# An antibody Fv against the molybdopterin synthase catalytic subunit

A tryptophan near the target's C-terminus is the most distinctive residue of this site, offering a broad, flat ring amid other aromatic and charged side chains. The target is the catalytic subunit of molybdopterin synthase from a crustacean, possibly just one domain of it.

Target sequence: MNSILLTHEKLDIAKIERSVTDSGTGATSIFIGTTRDHFHNRKVKKLSYEAYESMAVKEIEKLCSDTRKTWNIINIAVHHRLGDVPVKEVSVVIAASSAHRKESLAAINYLIDNLKAKVPIWKKEIYEDGYSEWKANCDCNWVPKNHK

Starting antibody: VH: EVKLHQSGAELVNPGASVKISCKAPGYSSNSLIVEWVKQRPGHGLEWIGEIDENDQTANYNEKFKDKATFTADTSSNTAYMQLSSLTSDDSAVYYCAKLRFIYWGQGTTVTVSS VL: DIELTQSPSSMYASLGERVTITCKASQDVGLVLNWFQQKPGKSPKTLIYHAKYLLDGVPSRFSGSGSGQDYSLIISSLEFEDMGIYYCLQVRIAPLTFGGGTKLELK

Predicted structure:
Amino acid sequence: MNSILLTHEKLDIAKIERSVTDSGTGATSIFIGTTRDHFHNRKVKKLSYEAYESMAVKEIEKLCSDTRKTWNIINIAVHHRLGDVPVKEVSVVIAASSAHRKESLAAINYLIDNLKAKVPIWKKEIYEDGYSEWKANCDCNWVPKNHK
Amino acid sequence: EVKLHQSGAELVNPGASVKISCKAPGYSSNSLIVEWVKQRPGHGLEWIGEIDENDQTANYNEKFKDKATFTADTSSNTAYMQLSSLTSDDSAVYYCAKLRFIYWGQGTTVTVSS
Amino acid sequence: DIELTQSPSSMYASLGERVTITCKASQDVGLVLNWFQQKPGKSPKTLIYHAKYLLDGVPSRFSGSGSGQDYSLIISSLEFEDMGIYYCLQVRIAPLTFGGGTKLELK
Repeated sequence: MNSILLTHEKLDIAKIERSVTDSGTGATSIFIGTTRDHFHNRKVKKLSYEAYESMAVKEIEKLCSDTRKTWNIINIAVHHRLGDVPVKEVSVVIAASSAHRKESLAAINYLIDNLKAKVPIWKKEIYEDGYSEWKANCDCNWVPKNHK
Repeated sequence: EVKLHQSGAELVNPGASVKISCKAPGYSSNSLIVEWVKQRPGHGLEWIGEIDENDQTANYNEKFKDKATFTADTSSNTAYMQLSSLTSDDSAVYYCAKLRFIYWGQGTTVTVSS
Repeated sequence: DIELTQSPSSMYASLGERVTITCKASQDVGLVLNWFQQKPGKSPKTLIYHAKYLLDGVPSRFSGSGSGQDYSLIISSLEFEDMGIYYCLQVRIAPLTFGGGTKLELK
């Protein structure tokens, strides 16, 4: 079962964890993304997220399907908050359950990397000094892959 | 599909003001930022600025800060742009857009008489 | 301000031909670049967001590529309905800026 949600409401981590639990679950892996108070030595005020929701849901569904082709995963949840996400607040929760830990750990790593690389979610970085910019949802040394 | 509806064409005298509306469907709630754009033949497209409908925070292109004023009515999902002290240079088609320009309005033609 | 330079400014192409339009930014726009089409007398229609992702309802013959400062819009096999003006737009940093446009006409 795949649970996919884009919402302007705060994410309920405990509810998401319960939603992927199954009688055959030996391991559940969870990734929680939060807003840091800085990027590249610059103080962050908040992040603001926007998504092309119809396409984002389709891309996340495809991502879940691709994950299951590689690993035997029981349940997946991918929940992303939209709008303003202040410092310390949660922007994304990904949960994957499996019989054994290796599958769910590998799945989580794959899901978060490809969510940031392939899914049309933008973030606006709003800094304490008043500077702001929009970015693709890749916020590390991850190199975006050209579509060719 | 989200459809943005703009107010109709305006023919106005120099020195007057005009107010253009941009209404989004009530079910389109995934973006609160409305972008405004000017298009003139031979001058391409110019970003006028944007407004966050939720908190009324506006960010203006410096070129237009003394020309345009943005407001919004969240209850009606309608954003407004007022253009003041109109001259012939303000004759153009004006567009609104949402969701980082994925959705565009149909445009509003403003003609300032000579 | 980030300047976007499109090439070519205009072109003629035949049905079925592969068309490539380029957009060069004066600085890195981090894939936060859109492509849109505008037909005479019509409002703009966005084709591609995030440099490479097609919007719903955009034919698969359209594709986008690039990174950093250099981006391309590709039409793999030109159709009659593809006539119009194509623009790039950077949405990374205010003021948001547009390319000068590329007018595509059929032979």

All structures and changes in binding described here are computed, and none has been checked by experiment. Numbering runs sequentially along each chain. Antibody residues are marked heavy-chain or light-chain, and the rest belong to the target. Each design is compared with the baseline, the best design up to that point.

## The aromatic patch and its rim

What happens with heavy-chain Ile102Val in CDR-H3 and light-chain Tyr49Phe in the framework?

Result: The design ranks about level with the baseline, which stays. The shorter valine keeps Tyr52 but loses Trp122, and the antibody shifts position. Phenylalanine lies against Tyr52, Met55, Pro120 and Trp122 just as tyrosine does, suggesting that the hydroxyl is dispensable.

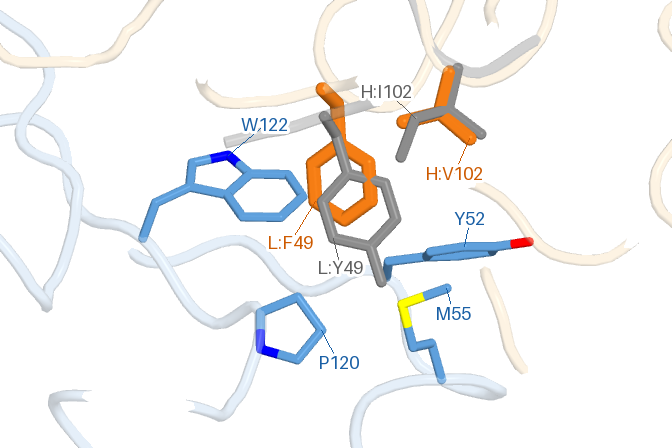
Light-chain Tyr49Phe and heavy-chain Ile102Val with Tyr52, Met55, Pro120 and Trp122, showing old side chains in gray, new ones in orange and target residues in blue. Only one of the repeated predictions is pictured each time, with dashes for its possible hydrogen bonds; the text follows the consensus of the predictions, so the two can differ.

What about light-chain Tyr49Asn/Arg92Thr, the second swap lying in CDR-L3?

Result: This design ranks far worse and is dropped. No reliable complex emerges, so the new contacts are unknown. The pair removes both the ring on the hydrophobic patch and the arginine's salt bridge to Glu133, and either loss could be responsible.

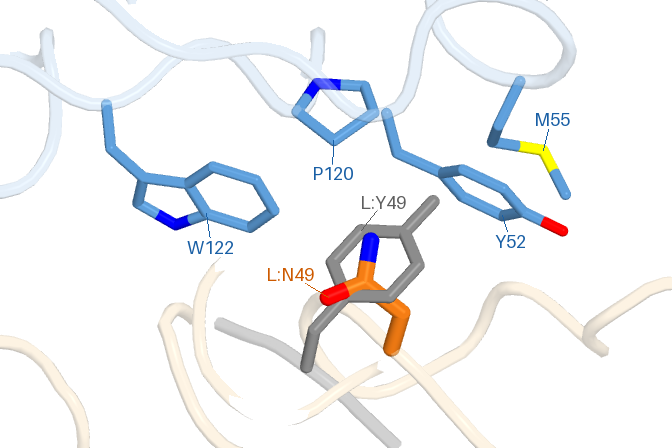
Light-chain Tyr49Asn with Tyr52, Met55, Pro120 and Trp122.

How does heavy-chain Arg100Gly in CDR-H3 fare?

Result: It is predicted to bind far more weakly, and the baseline stands. The arginine rests against Trp134, whereas with glycine the antibody cannot be placed with confidence. Removing the side chain probably leaves that ring uncovered and may loosen the loop.

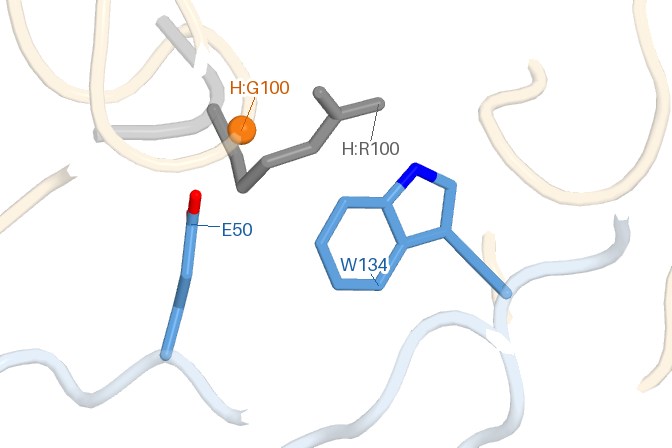
Heavy-chain Arg100Gly with Glu50 and Trp134.

Suppose the swaps are heavy-chain Arg100Leu and, in CDR-L2, light-chain Leu55Phe?

Result: The modelled interaction is essentially unchanged, and neither is kept. Leucine touches Trp122 as well as Trp134, and phenylalanine adds Met55 to the existing contact with Tyr52. However, light-chain Val32 loses Trp134 and light-chain Tyr49 loses Tyr52, so gains and losses may cancel.

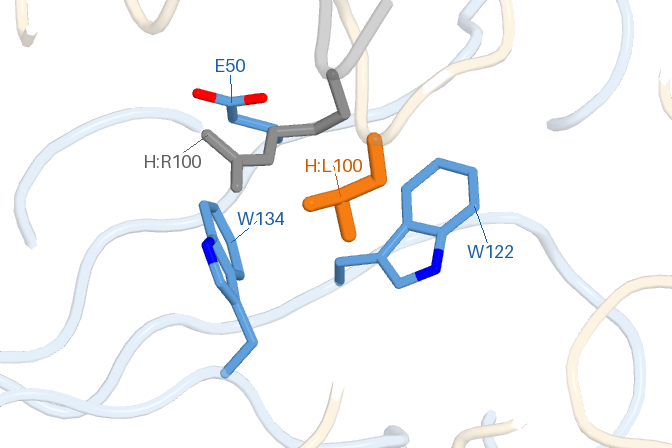
Heavy-chain Arg100Leu with Glu50, Trp122 and Trp134.

What does light-chain Arg92Lys do?

Result: It is predicted to boost binding and becomes the baseline. Lysine preserves the salt bridge to Glu133 and the backbone hydrogen bond with Trp134. The arginine's close approach to the positively charged Lys135 disappears, so reduced repulsion is a plausible reason.

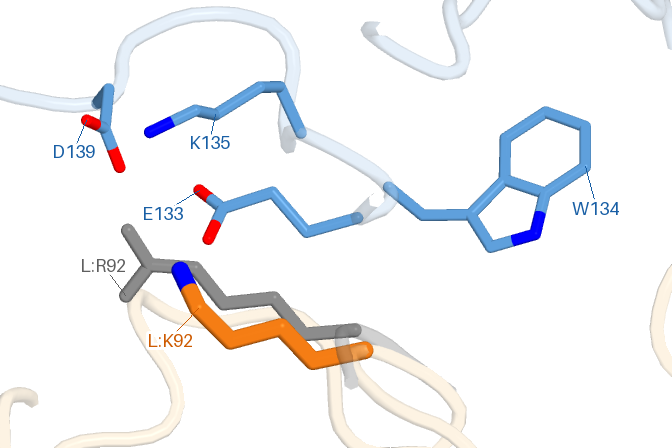
Light-chain Arg92Lys with Glu133, Trp134, Lys135 and Asp139.

## The heavy-chain loops and CDR-L1

Where does heavy-chain Ser31Pro/Asp52Gln, in CDR-H1 and CDR-H2, leave us?

Result: The pair ranks better, and both swaps are carried forward. The serine only grazes Glu50 in the baseline, and proline makes no lasting contact. The aspartate has no regular partner, but glutamine hydrogen-bonds to Asp84. A longer, neutral donor should suit that carboxylate better than another acid, although proline may also contribute by stiffening its loop.

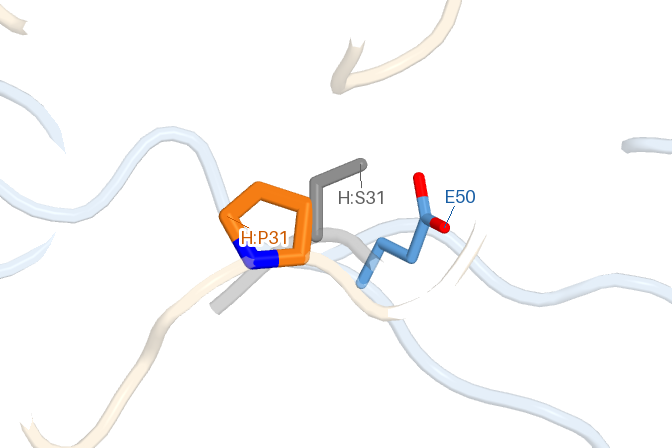
Heavy-chain Ser31Pro with Glu50.

How does heavy-chain Arg100Gln compare?

Result: The modelled interaction gets stronger, so glutamine joins the baseline. By now the arginine lies against both Trp122 and Trp134, and glutamine does the same, so the contacts do not explain the gain. Perhaps a neutral, polar side chain covers the rings without the cost of partly burying a charge.

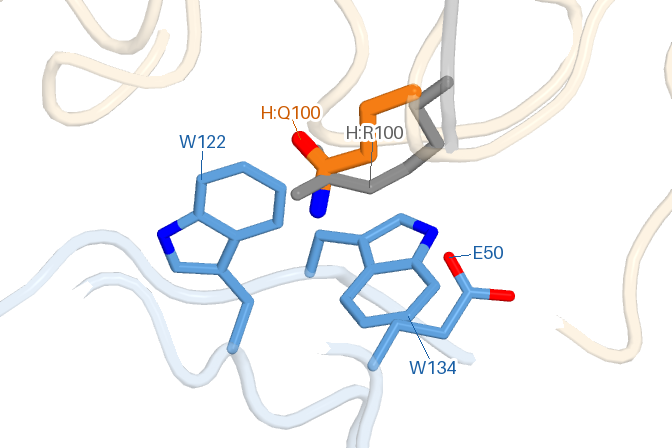
Heavy-chain Arg100Gln with Glu50, Trp122 and Trp134.

What follows from heavy-chain Leu32Arg in CDR-H1 with light-chain Leu31Arg in CDR-L1?

Result: This design is predicted to bind more tightly and takes over as the baseline. The heavy-chain arginine keeps the leucine's contact with His8 and adds a hydrogen bond to it. The light-chain leucine merely brushes Ala136, while its replacement lies along Ala136 and Asp139 and hydrogen-bonds to the Asn137 backbone. Long donors seem to suit these polar loops, though the credit cannot be divided between them.

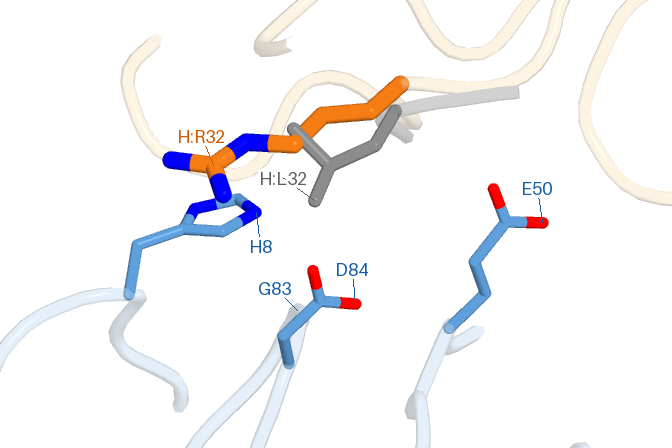
Heavy-chain Leu32Arg with His8, Glu50, Gly83 and Asp84.

And heavy-chain Arg32Asn/Gln100Gly?

Result: The design ranks far worse and is set aside. Asparagine gives up His8, glycine gives up both tryptophans, and each only skims Glu50. Heavy-chain Ser28 and Ser29 also lose their hydrogen bonds to His8 and Glu53. The earlier lone glycine swap suggests that heavy-chain position 100 accounts for at least part of the drop.

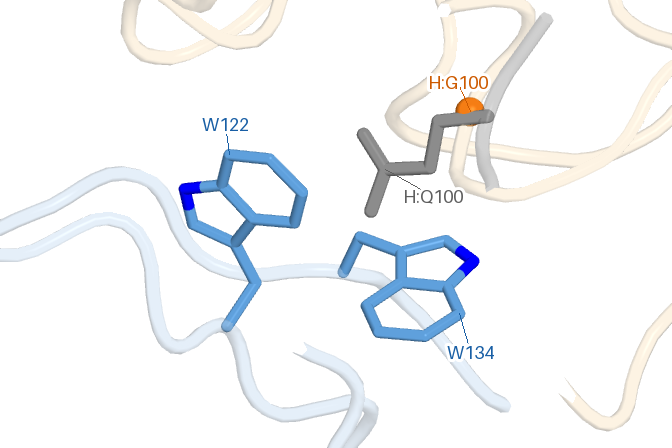
Heavy-chain Gln100Gly with Trp122 and Trp134.

What is the effect of light-chain Val32Tyr in CDR-L1?

Result: It is predicted to diminish binding sharply, so valine stays. Tyrosine keeps the valine's contacts with Trp134, Lys135 and Ala136, and even adds a hydrogen bond to the Ala136 backbone. But light-chain Arg31 loses Ala136 and Asn137, and light-chain His50 loses Ala136. The large ring appears to crowd out its neighbours.

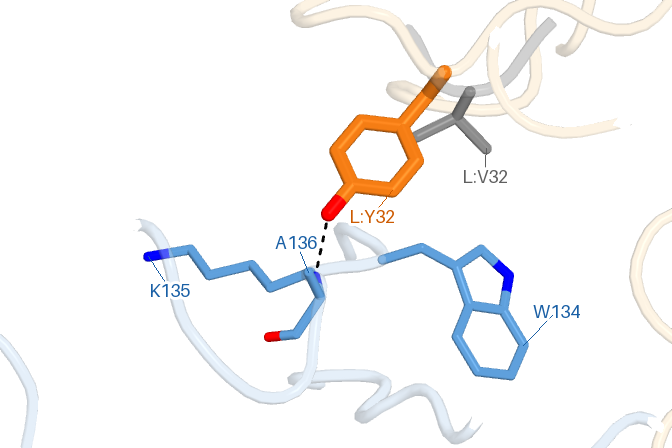
Light-chain Val32Tyr with Trp134, Lys135 and Ala136.

## The tryptophan pair and the surrounding contacts

How does the antibody respond to heavy-chain Ser29Tyr/Gln100Trp?

Result: The modelled interaction gets much weaker, and the baseline is retained. The new tryptophan reaches Lys135 as well as Trp122 and Trp134. In CDR-H1, tyrosine trades the serine's hydrogen bond to Glu53 for glancing contacts, and heavy-chain Ser28 and Arg32 both let go of His8. Added bulk may displace that loop, but neither swap is tested alone.

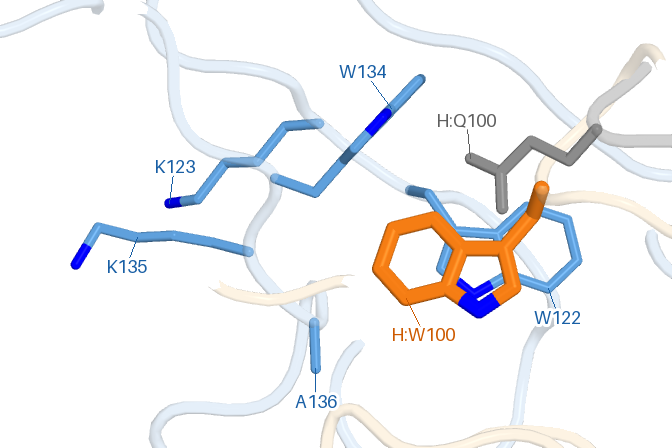
Heavy-chain Gln100Trp with Trp122, Lys123, Trp134, Lys135 and Ala136.

What would you expect from light-chain Tyr49Arg?

Result: It ranks worse and is not adopted. Arginine still meets Pro120 and Trp122 but loses Tyr52, as does the backbone of light-chain Asp56. Taken with the phenylalanine and asparagine designs, this suggests that the hydrophobic patch prefers a ring to a polar or charged group.

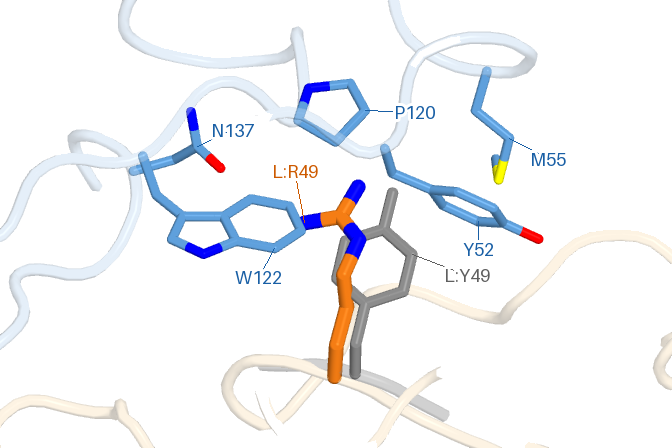
Light-chain Tyr49Arg with Tyr52, Met55, Pro120, Trp122 and Asn137.

What comes of heavy-chain Gln100Gly with light-chain Ile93Ser in CDR-L3?

Result: Predicted binding is far weaker, and both swaps are discarded. Serine still touches Tyr131, as isoleucine does, but glycine has no lasting contact in place of the two tryptophans. Heavy-chain Gln52 also loses its bond to Asp84. Glycine is the likelier cause, given its other appearances, although the serine's share is unknown.

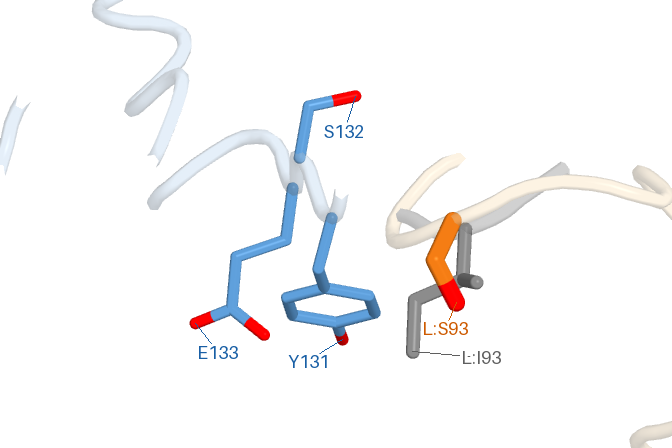
Light-chain Ile93Ser with Tyr131, Ser132 and Glu133.

Where does heavy-chain Arg32Gly/Ile102Ser land?

Result: It ranks worse, leaving the baseline in place. Glycine surrenders the arginine's hold on His8, and serine makes only faint contact with Tyr52 and Trp122, which isoleucine covers. The hydrogen bond from heavy-chain Gln52 to Asp84 also goes. Both swaps remove contact surface, so either may contribute.

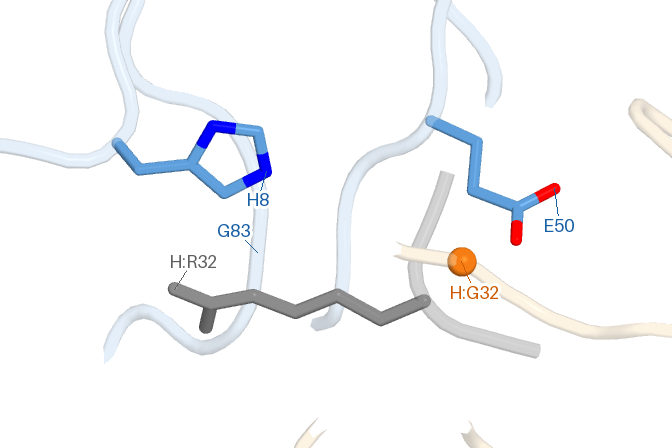
Heavy-chain Arg32Gly with His8, Glu50 and Gly83.

## The whole interface

The best design carries heavy-chain Ser31Pro/Leu32Arg/Asp52Gln/Arg100Gln and light-chain Leu31Arg/Arg92Lys. It ranks far better than the starting antibody, and its interface is predicted with confidence.

Final antibody: VH: EVKLHQSGAELVNPGASVKISCKAPGYSSNPRIVEWVKQRPGHGLEWIGEIQENDQTANYNEKFKDKATFTADTSSNTAYMQLSSLTSDDSAVYYCAKLQFIYWGQGTTVTVSS VL: DIELTQSPSSMYASLGERVTITCKASQDVGRVLNWFQQKPGKSPKTLIYHAKYLLDGVPSRFSGSGSGQDYSLIISSLEFEDMGIYYCLQVKIAPLTFGGGTKLELK

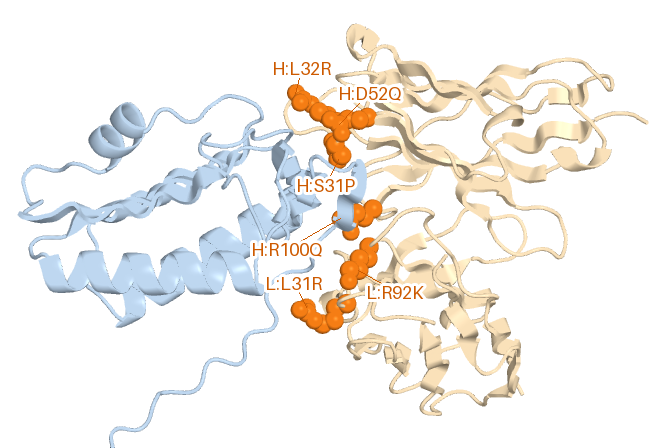
The whole final complex, with the target in pale blue, the antibody in pale orange and side chains that differ from the start as orange spheres.

So what does this target want? At the centre, the predictions favor covering Tyr52, Pro120, Trp122 and Trp134 with an aromatic ring at light-chain 49, hydrophobic side chains at heavy-chain 99 and 102, and a compact one at light-chain 32. Heavy-chain 100 needs a side chain that reaches the tryptophans, with glutamine the best of those tried.

Around the rim, they favor lysine at light-chain 92 beside Glu133, though its salt bridge is absent from the final model. They also favor long hydrogen-bond donors: heavy-chain Arg32 for His8, heavy-chain Gln52 for Asp84 and light-chain Arg31 for the Asn137 backbone, each introduced as half of a pair. The salt bridges from heavy-chain Glu50 to Lys124 and from light-chain Asp56 to Lys58 appear in both the starting and final models, but no swap tests them.

The predictions argue against glycine at heavy-chain 100, tyrosine at light-chain 32 and arginine at light-chain 49. They also caution against added bulk whose new contacts come at the expense of its neighbours.